# Substitutions in a minibinder against HisIE

The target is the histidine biosynthesis bifunctional protein HisIE from Chloroflexota.

Target sequence: MTKNSIKFDEKGLVPAIIQDVNTKQVLMLGYVSEESINKTFETGQVWFYSRSKNRLWLKGEVSQNFLNLKAVHVDCDQDTLLISVEPDGPACHNGTKTCFEIHPLSDDFQQNNSKLAGNDNTRQILEQLVCLISERKIQKPKNSYVSSLFELGVDRISQKVIEEAGEVAIAAINRDKDNVIAEASDLIFHLMVLLVESGVDLEDIWTELSRRKK

Starting binder sequence: MSEKLKKDFARFRELLQQQHDLRAAYQKQTGENSSGWMEEDMKRPEPEILARYSREFMAIQAQIMKVFQ

A model of the two together, with the target as the first chain:
Amino acid sequence: MTKNSIKFDEKGLVPAIIQDVNTKQVLMLGYVSEESINKTFETGQVWFYSRSKNRLWLKGEVSQNFLNLKAVHVDCDQDTLLISVEPDGPACHNGTKTCFEIHPLSDDFQQNNSKLAGNDNTRQILEQLVCLISERKIQKPKNSYVSSLFELGVDRISQKVIEEAGEVAIAAINRDKDNVIAEASDLIFHLMVLLVESGVDLEDIWTELSRRKK
Amino acid sequence: MSEKLKKDFARFRELLQQQHDLRAAYQKQTGENSSGWMEEDMKRPEPEILARYSREFMAIQAQIMKVFQ
């Protein structure tokens, strides 16, 4: 099945795009052989083929930042893979979430109000906020606003959600657009804090919303 | 829309305004900034000040929940 569905190149390799299943961010590109794909299915963790070292390579074997397999799709020409993963940590050896965060070449080519690849990452702001909030819960920096909310617990966090909802309502009743934006932003933020405190993943929220939209 | 329903919404808005004013006074007293999400120099309010604010806020909230009953 897998062998017949994939058109490997003349060296027995196919490029694989690695995407975070939750955030949809493209994390990296690597090359896979039939053997590395078989190891990937067998282990549930992504194996690449290293063209420079001529060997199989388990992503994360040194860093422990493994890519846990969730799905594999082949493109319409059958010569490229999309591998959906849950990463254990930063996917790039430079410590970044993705390998594509260093320099946007598009800035060099087009300077007039261009917001190319960055717009997709910006539209995932809620996932980014949840990551930051979760880090503050774990690290517990002193005098952090977010850490103080977690120390006080779910009752205080829930009260903040009610507070901000009331402020949104008042701003809307007063037809104050700028304040609606400000208070709605605070409501969304404190809702994310509540979700983290409750152990609820944003993926579960998106799944439920998608179910209701149908 | 009935006059009772109009009256209920007017009371609802009044109670929301009371919560807004209460929060503003608390934030002025303590320096709390709900928009300062990533602040790392925030001083925590005195527990008794927070407790009194929380009780008063939730007392108004209880009135809001009864407006349309």

All structures here are computed models, and the binding outcomes drawn from them are predictions, not measurements.

## The loop and the second helix

The first variant carries E40Q. In the binder's loop, E40 forms a salt bridge with target R136. In this binder, E40Q is predicted to leave binding about the same. Q40 still rests against R136, which suggests that the charge pair is dispensable here. The parent sequence, meaning the best design so far, is unchanged.

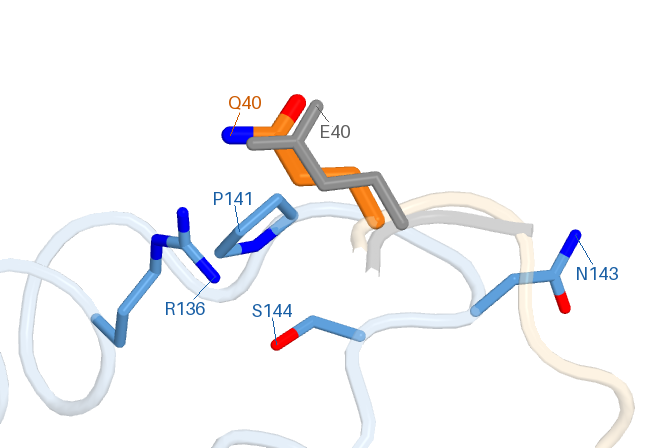
E40Q beside target R136, P141, N143 and S144, with the old side chain gray, the new one orange and target residues blue. Only one of the repeated predictions is pictured each time, with dashes for its possible hydrogen bonds; a bond that most other predictions lack is treated as absent in the text.

Y26Q/F57M alters both binder helices. Y26 grazes target R156, while F57 lies against target Q159, I162 and E163. This variant is predicted to be a far weaker binder than the parent sequence. Q26 makes no lasting contact, and M57 loses I162. This pair alone cannot show which substitution is responsible.

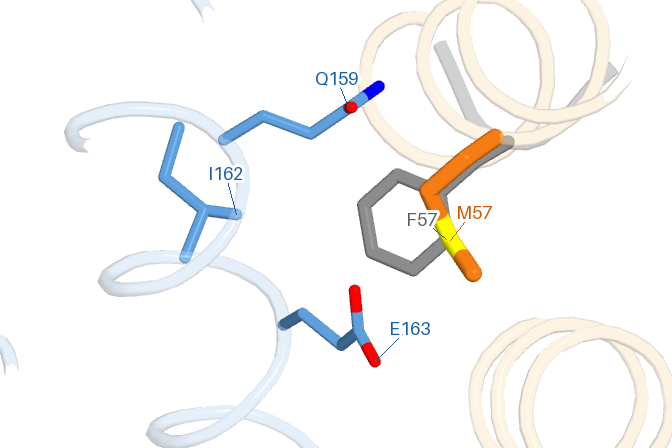
F57M beside target Q159, I162 and E163.

E39Y/Q61N replaces E39, whose backbone hydrogen-bonds to that of target Y145, and Q61, which touches target I162. In terms of binding, the pair presumably leaves the binder on par with the parent sequence, and it is not kept. Both new residues only brush the target, so neither original contact appears essential.

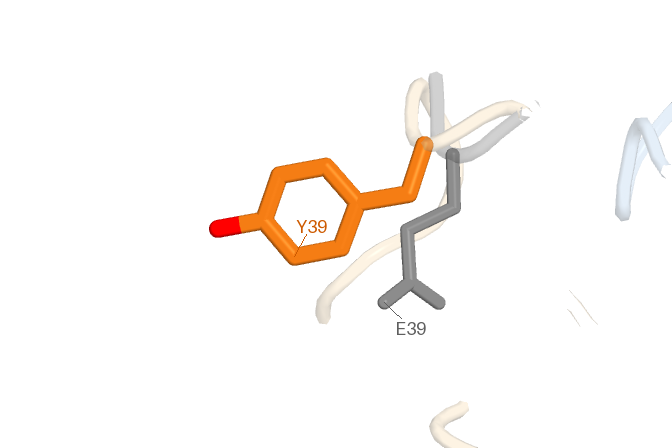
E39Y, with no target residue close enough to be drawn.

F57M alone replaces the ring that meets target Q159, I162 and E163. Predicted affinity is severely compromised. M57 retains only Q159, suggesting that a flexible chain cannot cover this surface as a broad ring does. A large loss therefore does not require Y26Q.

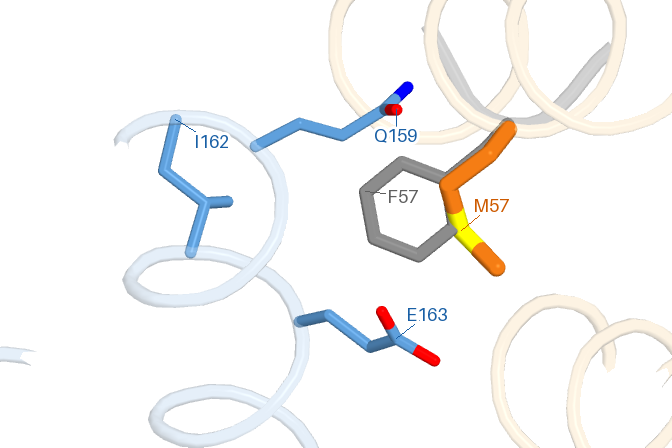
The single substitution F57M beside target Q159, I162 and E163.

E40D/R44Y changes two salt-bridging residues: E40 pairs with target R136, and R44 with target E151. In this binder, the pair has little effect on predicted binding and is set aside. D40 keeps its bridge, while Y44 hydrogen-bonds to E151 and, like arginine, lies against target S148. The replacements probably do much the same work as the originals.

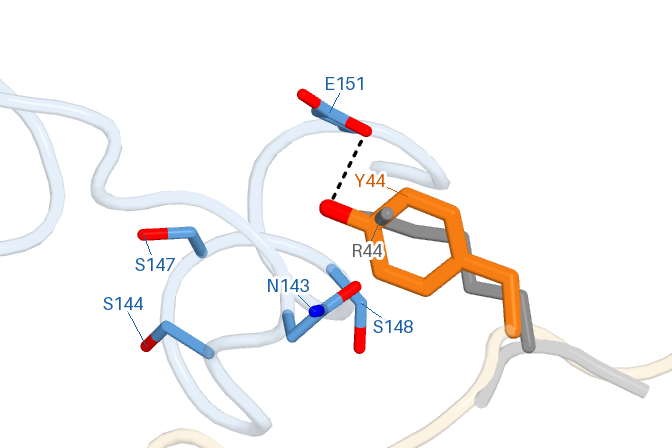
R44Y beside target N143, S144, S147, S148 and E151.

S34W/S35R replaces two loop serines. S34 hydrogen-bonds to target K160 and E164, and S35 to target D186. The variant is predicted to be a much weaker binder than the parent sequence. It cannot be placed reliably on the target, so its contacts are unknown. One possibility is that this stretch lacks room for bulky side chains.

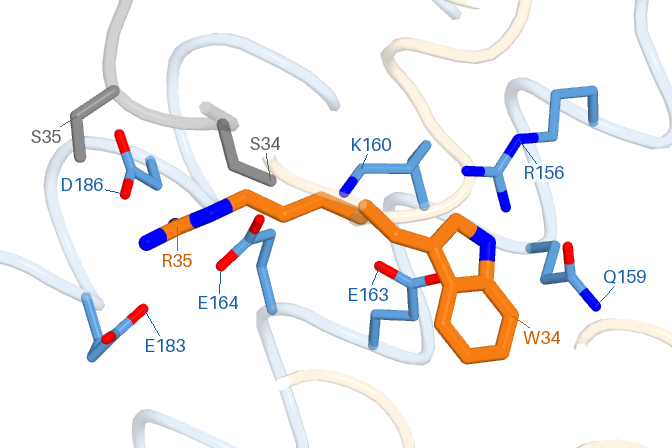
S34W/S35R laid onto the parent sequence's pose, near target R156, Q159, K160, E163, E164, E183 and D186.

F57L puts a branched aliphatic group in place of the ring that contacts target Q159, I162 and E163. It presumably makes the binder far inferior to the parent sequence. L57 reaches Q159 and E163 but, like methionine, misses I162. Hydrophobicity alone seems insufficient without the reach and shape of phenylalanine.

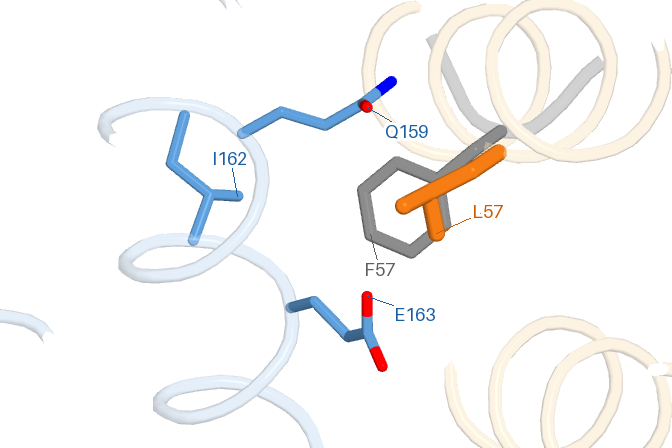
F57L beside target Q159, I162 and E163.

## The loop and the target surface around R136 and Y145

M38F/R44M changes M38, which sits against target L132, R136 and F189, and R44, which touches target S148 and pairs with E151. Predicted affinity is improved, and this variant becomes the parent sequence. F38 keeps the methionine's contacts and adds target L129, I133 and V146, while M44 keeps S148 but gives up the salt bridge. Better filling of a hydrophobic pocket is the likely reason, although neither substitution is tested alone.

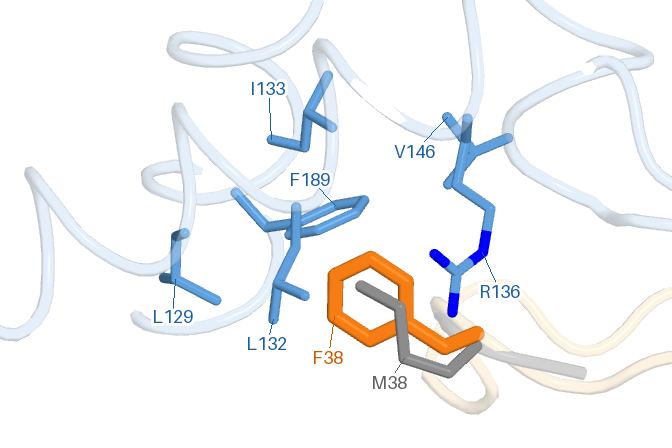
M38F among target L129, L132, I133, R136, V146 and F189.

M42S shortens a residue that leans on target Y145 and shares a backbone hydrogen bond with target N143. In this binder, M42S is predicted to reduce binding. S42 keeps both interactions and also touches target S144, so the contacts do not explain the loss. Serine may simply bury less nonpolar surface.

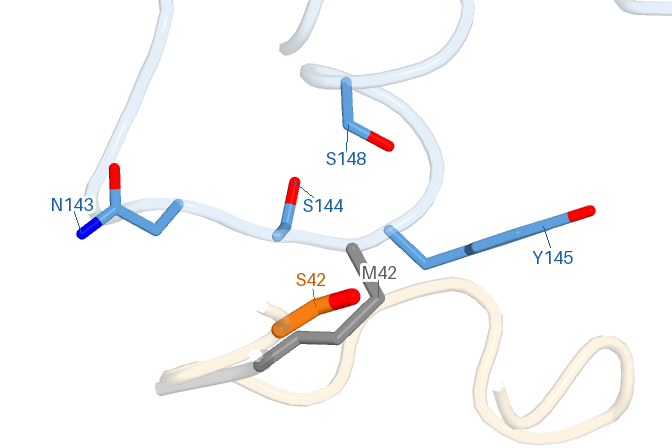
M42S beside target N143, S144, Y145 and S148.

S35G/E40D replaces S35, hydrogen-bonded to target D186, and E40, which in this parent sequence only skims target K142 and N143. The variant is predicted to be a stronger binder and becomes the parent sequence. G35 has no persistent contact, but binder W37 now lies against D186, and D40 pairs with target R136 and touches P141. Glycine may let the loop settle while aspartate secures it. Their shares are uncertain, since E40D also appeared in a neutral pair.

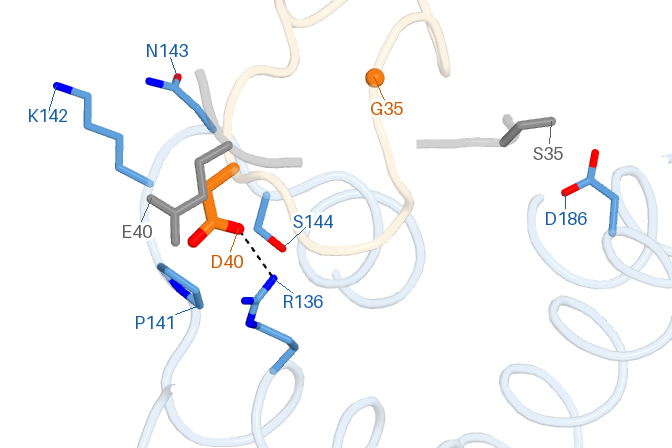
S35G/E40D near target R136, P141, K142, N143, S144 and D186.

F38E/F57H replaces F38, in the pocket bounded by target L129, L132, I133, R136, V146 and F189, and F57, on target Q159, I162 and E163. In terms of binding, the pair presumably makes the binder far inferior to the parent sequence. E38 loses steady contact, and H57 keeps only E163. A carboxylate is costly to bury among nonpolar residues, though both substitutions may contribute.

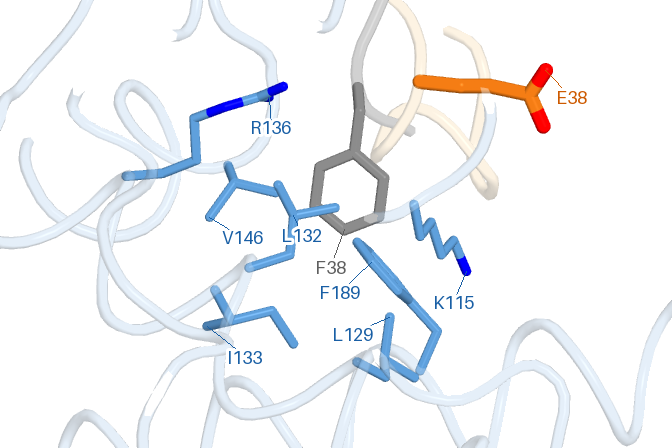
F38E with target K115, L129, L132, I133, R136, V146 and F189.

## The helix contacts and loop position 42

L16H changes a leucine in the binder's first helix that rests on target I170. Predicted affinity is compromised. H16 still touches I170, so the likely cause is the poorer match of a polar ring to an aliphatic partner.

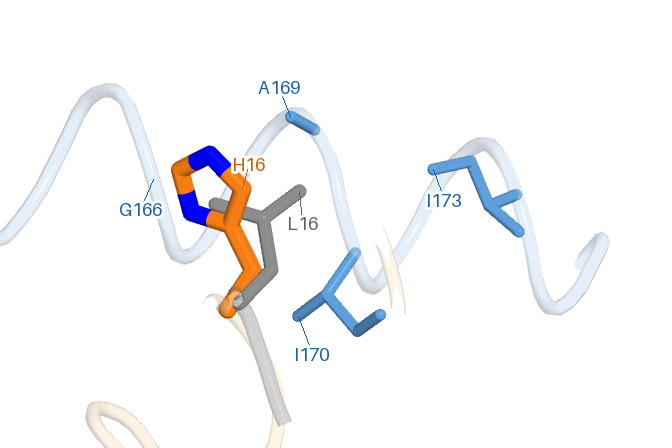
L16H beside target G166, A169, I170 and I173.

M42F replaces a methionine that now lies across target S144, Y145 and S148, with its backbone bonded to N143. In this binder, M42F is predicted to boost binding, and it joins the parent sequence. F42 has the same partners, but a rigid ring may cover them more effectively. Elsewhere, binder E32 regains a salt bridge with target K160, while also approaching the like-charged E163.

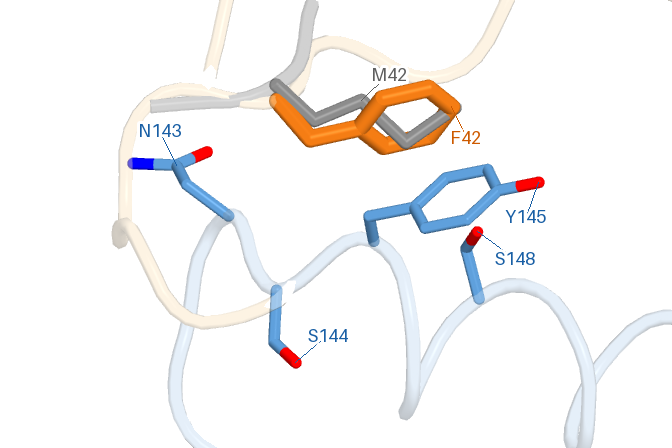
M42F beside target N143, S144, Y145 and S148.

L16F/F42T changes L16, on target I170, and F42, on target S144, Y145 and S148. The variant is predicted to be a far weaker binder than the parent sequence. F16 adds target G166, whereas T42 keeps only Y145 and the backbone bond to N143. Lost coverage at position 42 is a plausible cause, but harm from F16 cannot be excluded.

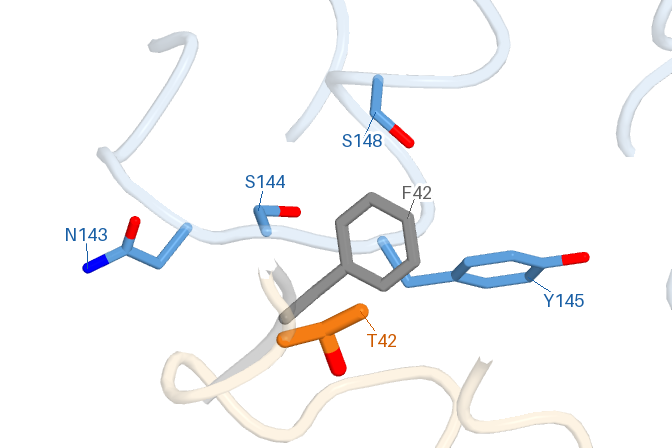
F42T beside target N143, S144, Y145 and S148.

F42L exchanges the ring on target S144, Y145 and S148 for a smaller nonpolar group. It presumably makes the binder inferior to the parent sequence. L42 keeps the backbone bond and touches target N143, S144 and Y145, but misses S148. This supports the idea that the site rewards a broad side chain.

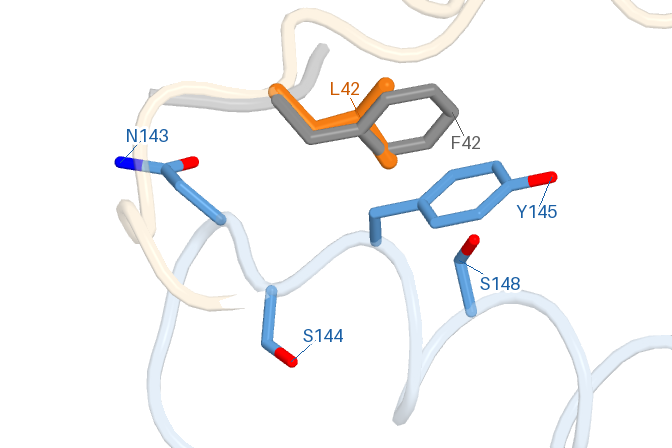
F42L beside target N143, S144, Y145 and S148.

F57N places a small amide where the ring meets target Q159, I162 and E163. Predicted affinity is compromised. N57 only grazes Q159, and neighboring binder Y53 no longer rests on E163. Asparagine is probably too short and polar to cover this patch.

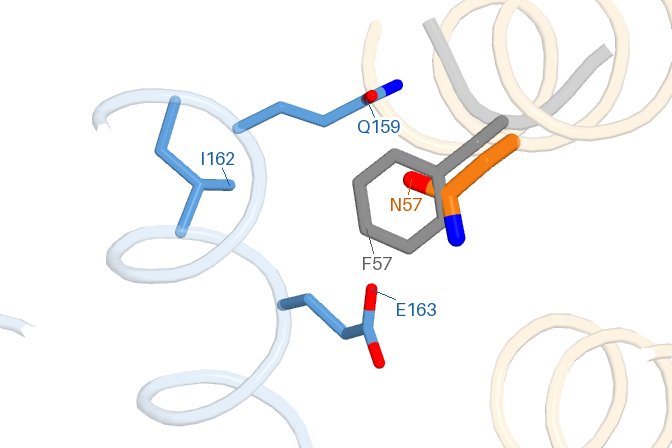
F57N beside target Q159, I162 and E163.

F38W/F42K replaces both loop phenylalanines: F38 in the pocket that includes target L129 and F189, and F42 on target S144, Y145 and S148. In this binder, the pair is predicted to reduce binding sharply. W38 stays in the pocket but loses L129, and K42 retains only the backbone bond to target N143. Lost packing at position 42 may dominate, although the effects are not separated.

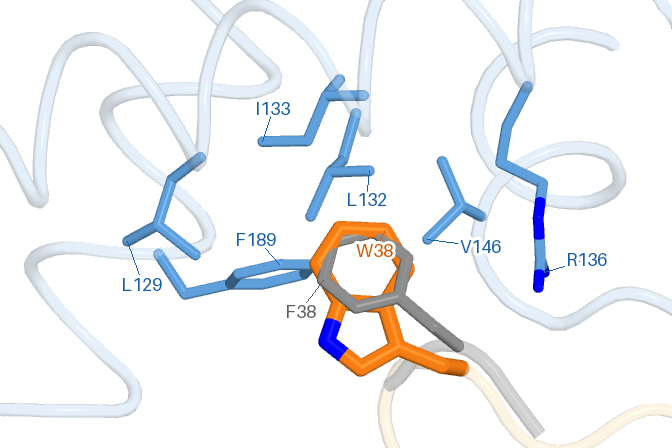
F38W among target L129, L132, I133, R136, V146 and F189.

L16E introduces a charge where leucine meets target I170. The variant is predicted to be a weaker binder than the parent sequence. E16 still contacts I170, so, as with histidine, polarity against a nonpolar surface is the probable cost.

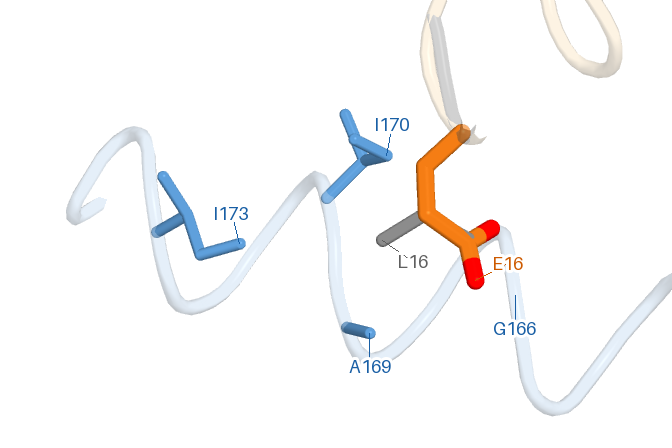
L16E beside target G166, A169, I170 and I173.

## The whole interface

The best design carries S35G/M38F/E40D/M42F/R44M. It is predicted to bind far better than the starting design, and its interface is modeled with confidence.

Final binder sequence: MSEKLKKDFARFRELLQQQHDLRAAYQKQTGENSGGWFEDDFKMPEPEILARYSREFMAIQAQIMKVFQ

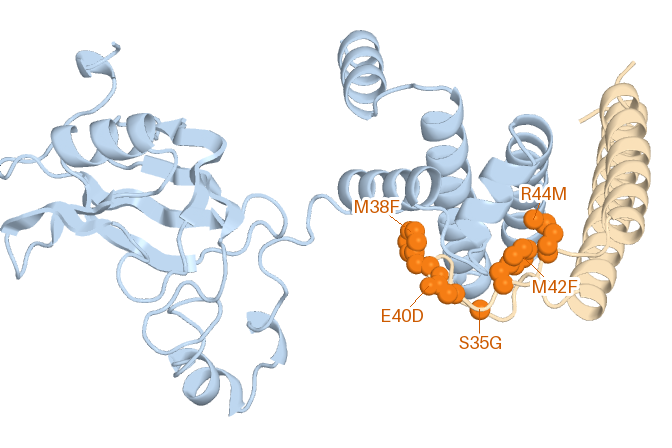
The final complex, with the target pale blue, the binder pale orange and side chains that differ from the start as orange spheres.

The predictions favor a binder anchored by three phenylalanines. F38 fills the target's hydrophobic pocket around L129, I133 and F189, F42 covers target S144, Y145 and S148, and F57 spans target Q159, I162 and E163. Single substitutions support F42 and F57, whereas the case for F38 rests on pairs. Leucine suits position 16, against target I170, and G35 with D40 is favored in the loop. Binder H20, R23, W37 and Y53 supply polar contacts in both the starting and final designs, but their importance is untested.

Binder positions 39, 40, 44 and 61 tolerate the replacements tried, even when a salt bridge is lost. The predictions disfavor bulky residues at 34 and 35 together, polar residues at 16, smaller or nonaromatic replacements for F42 and F57, and probably a charge at 38.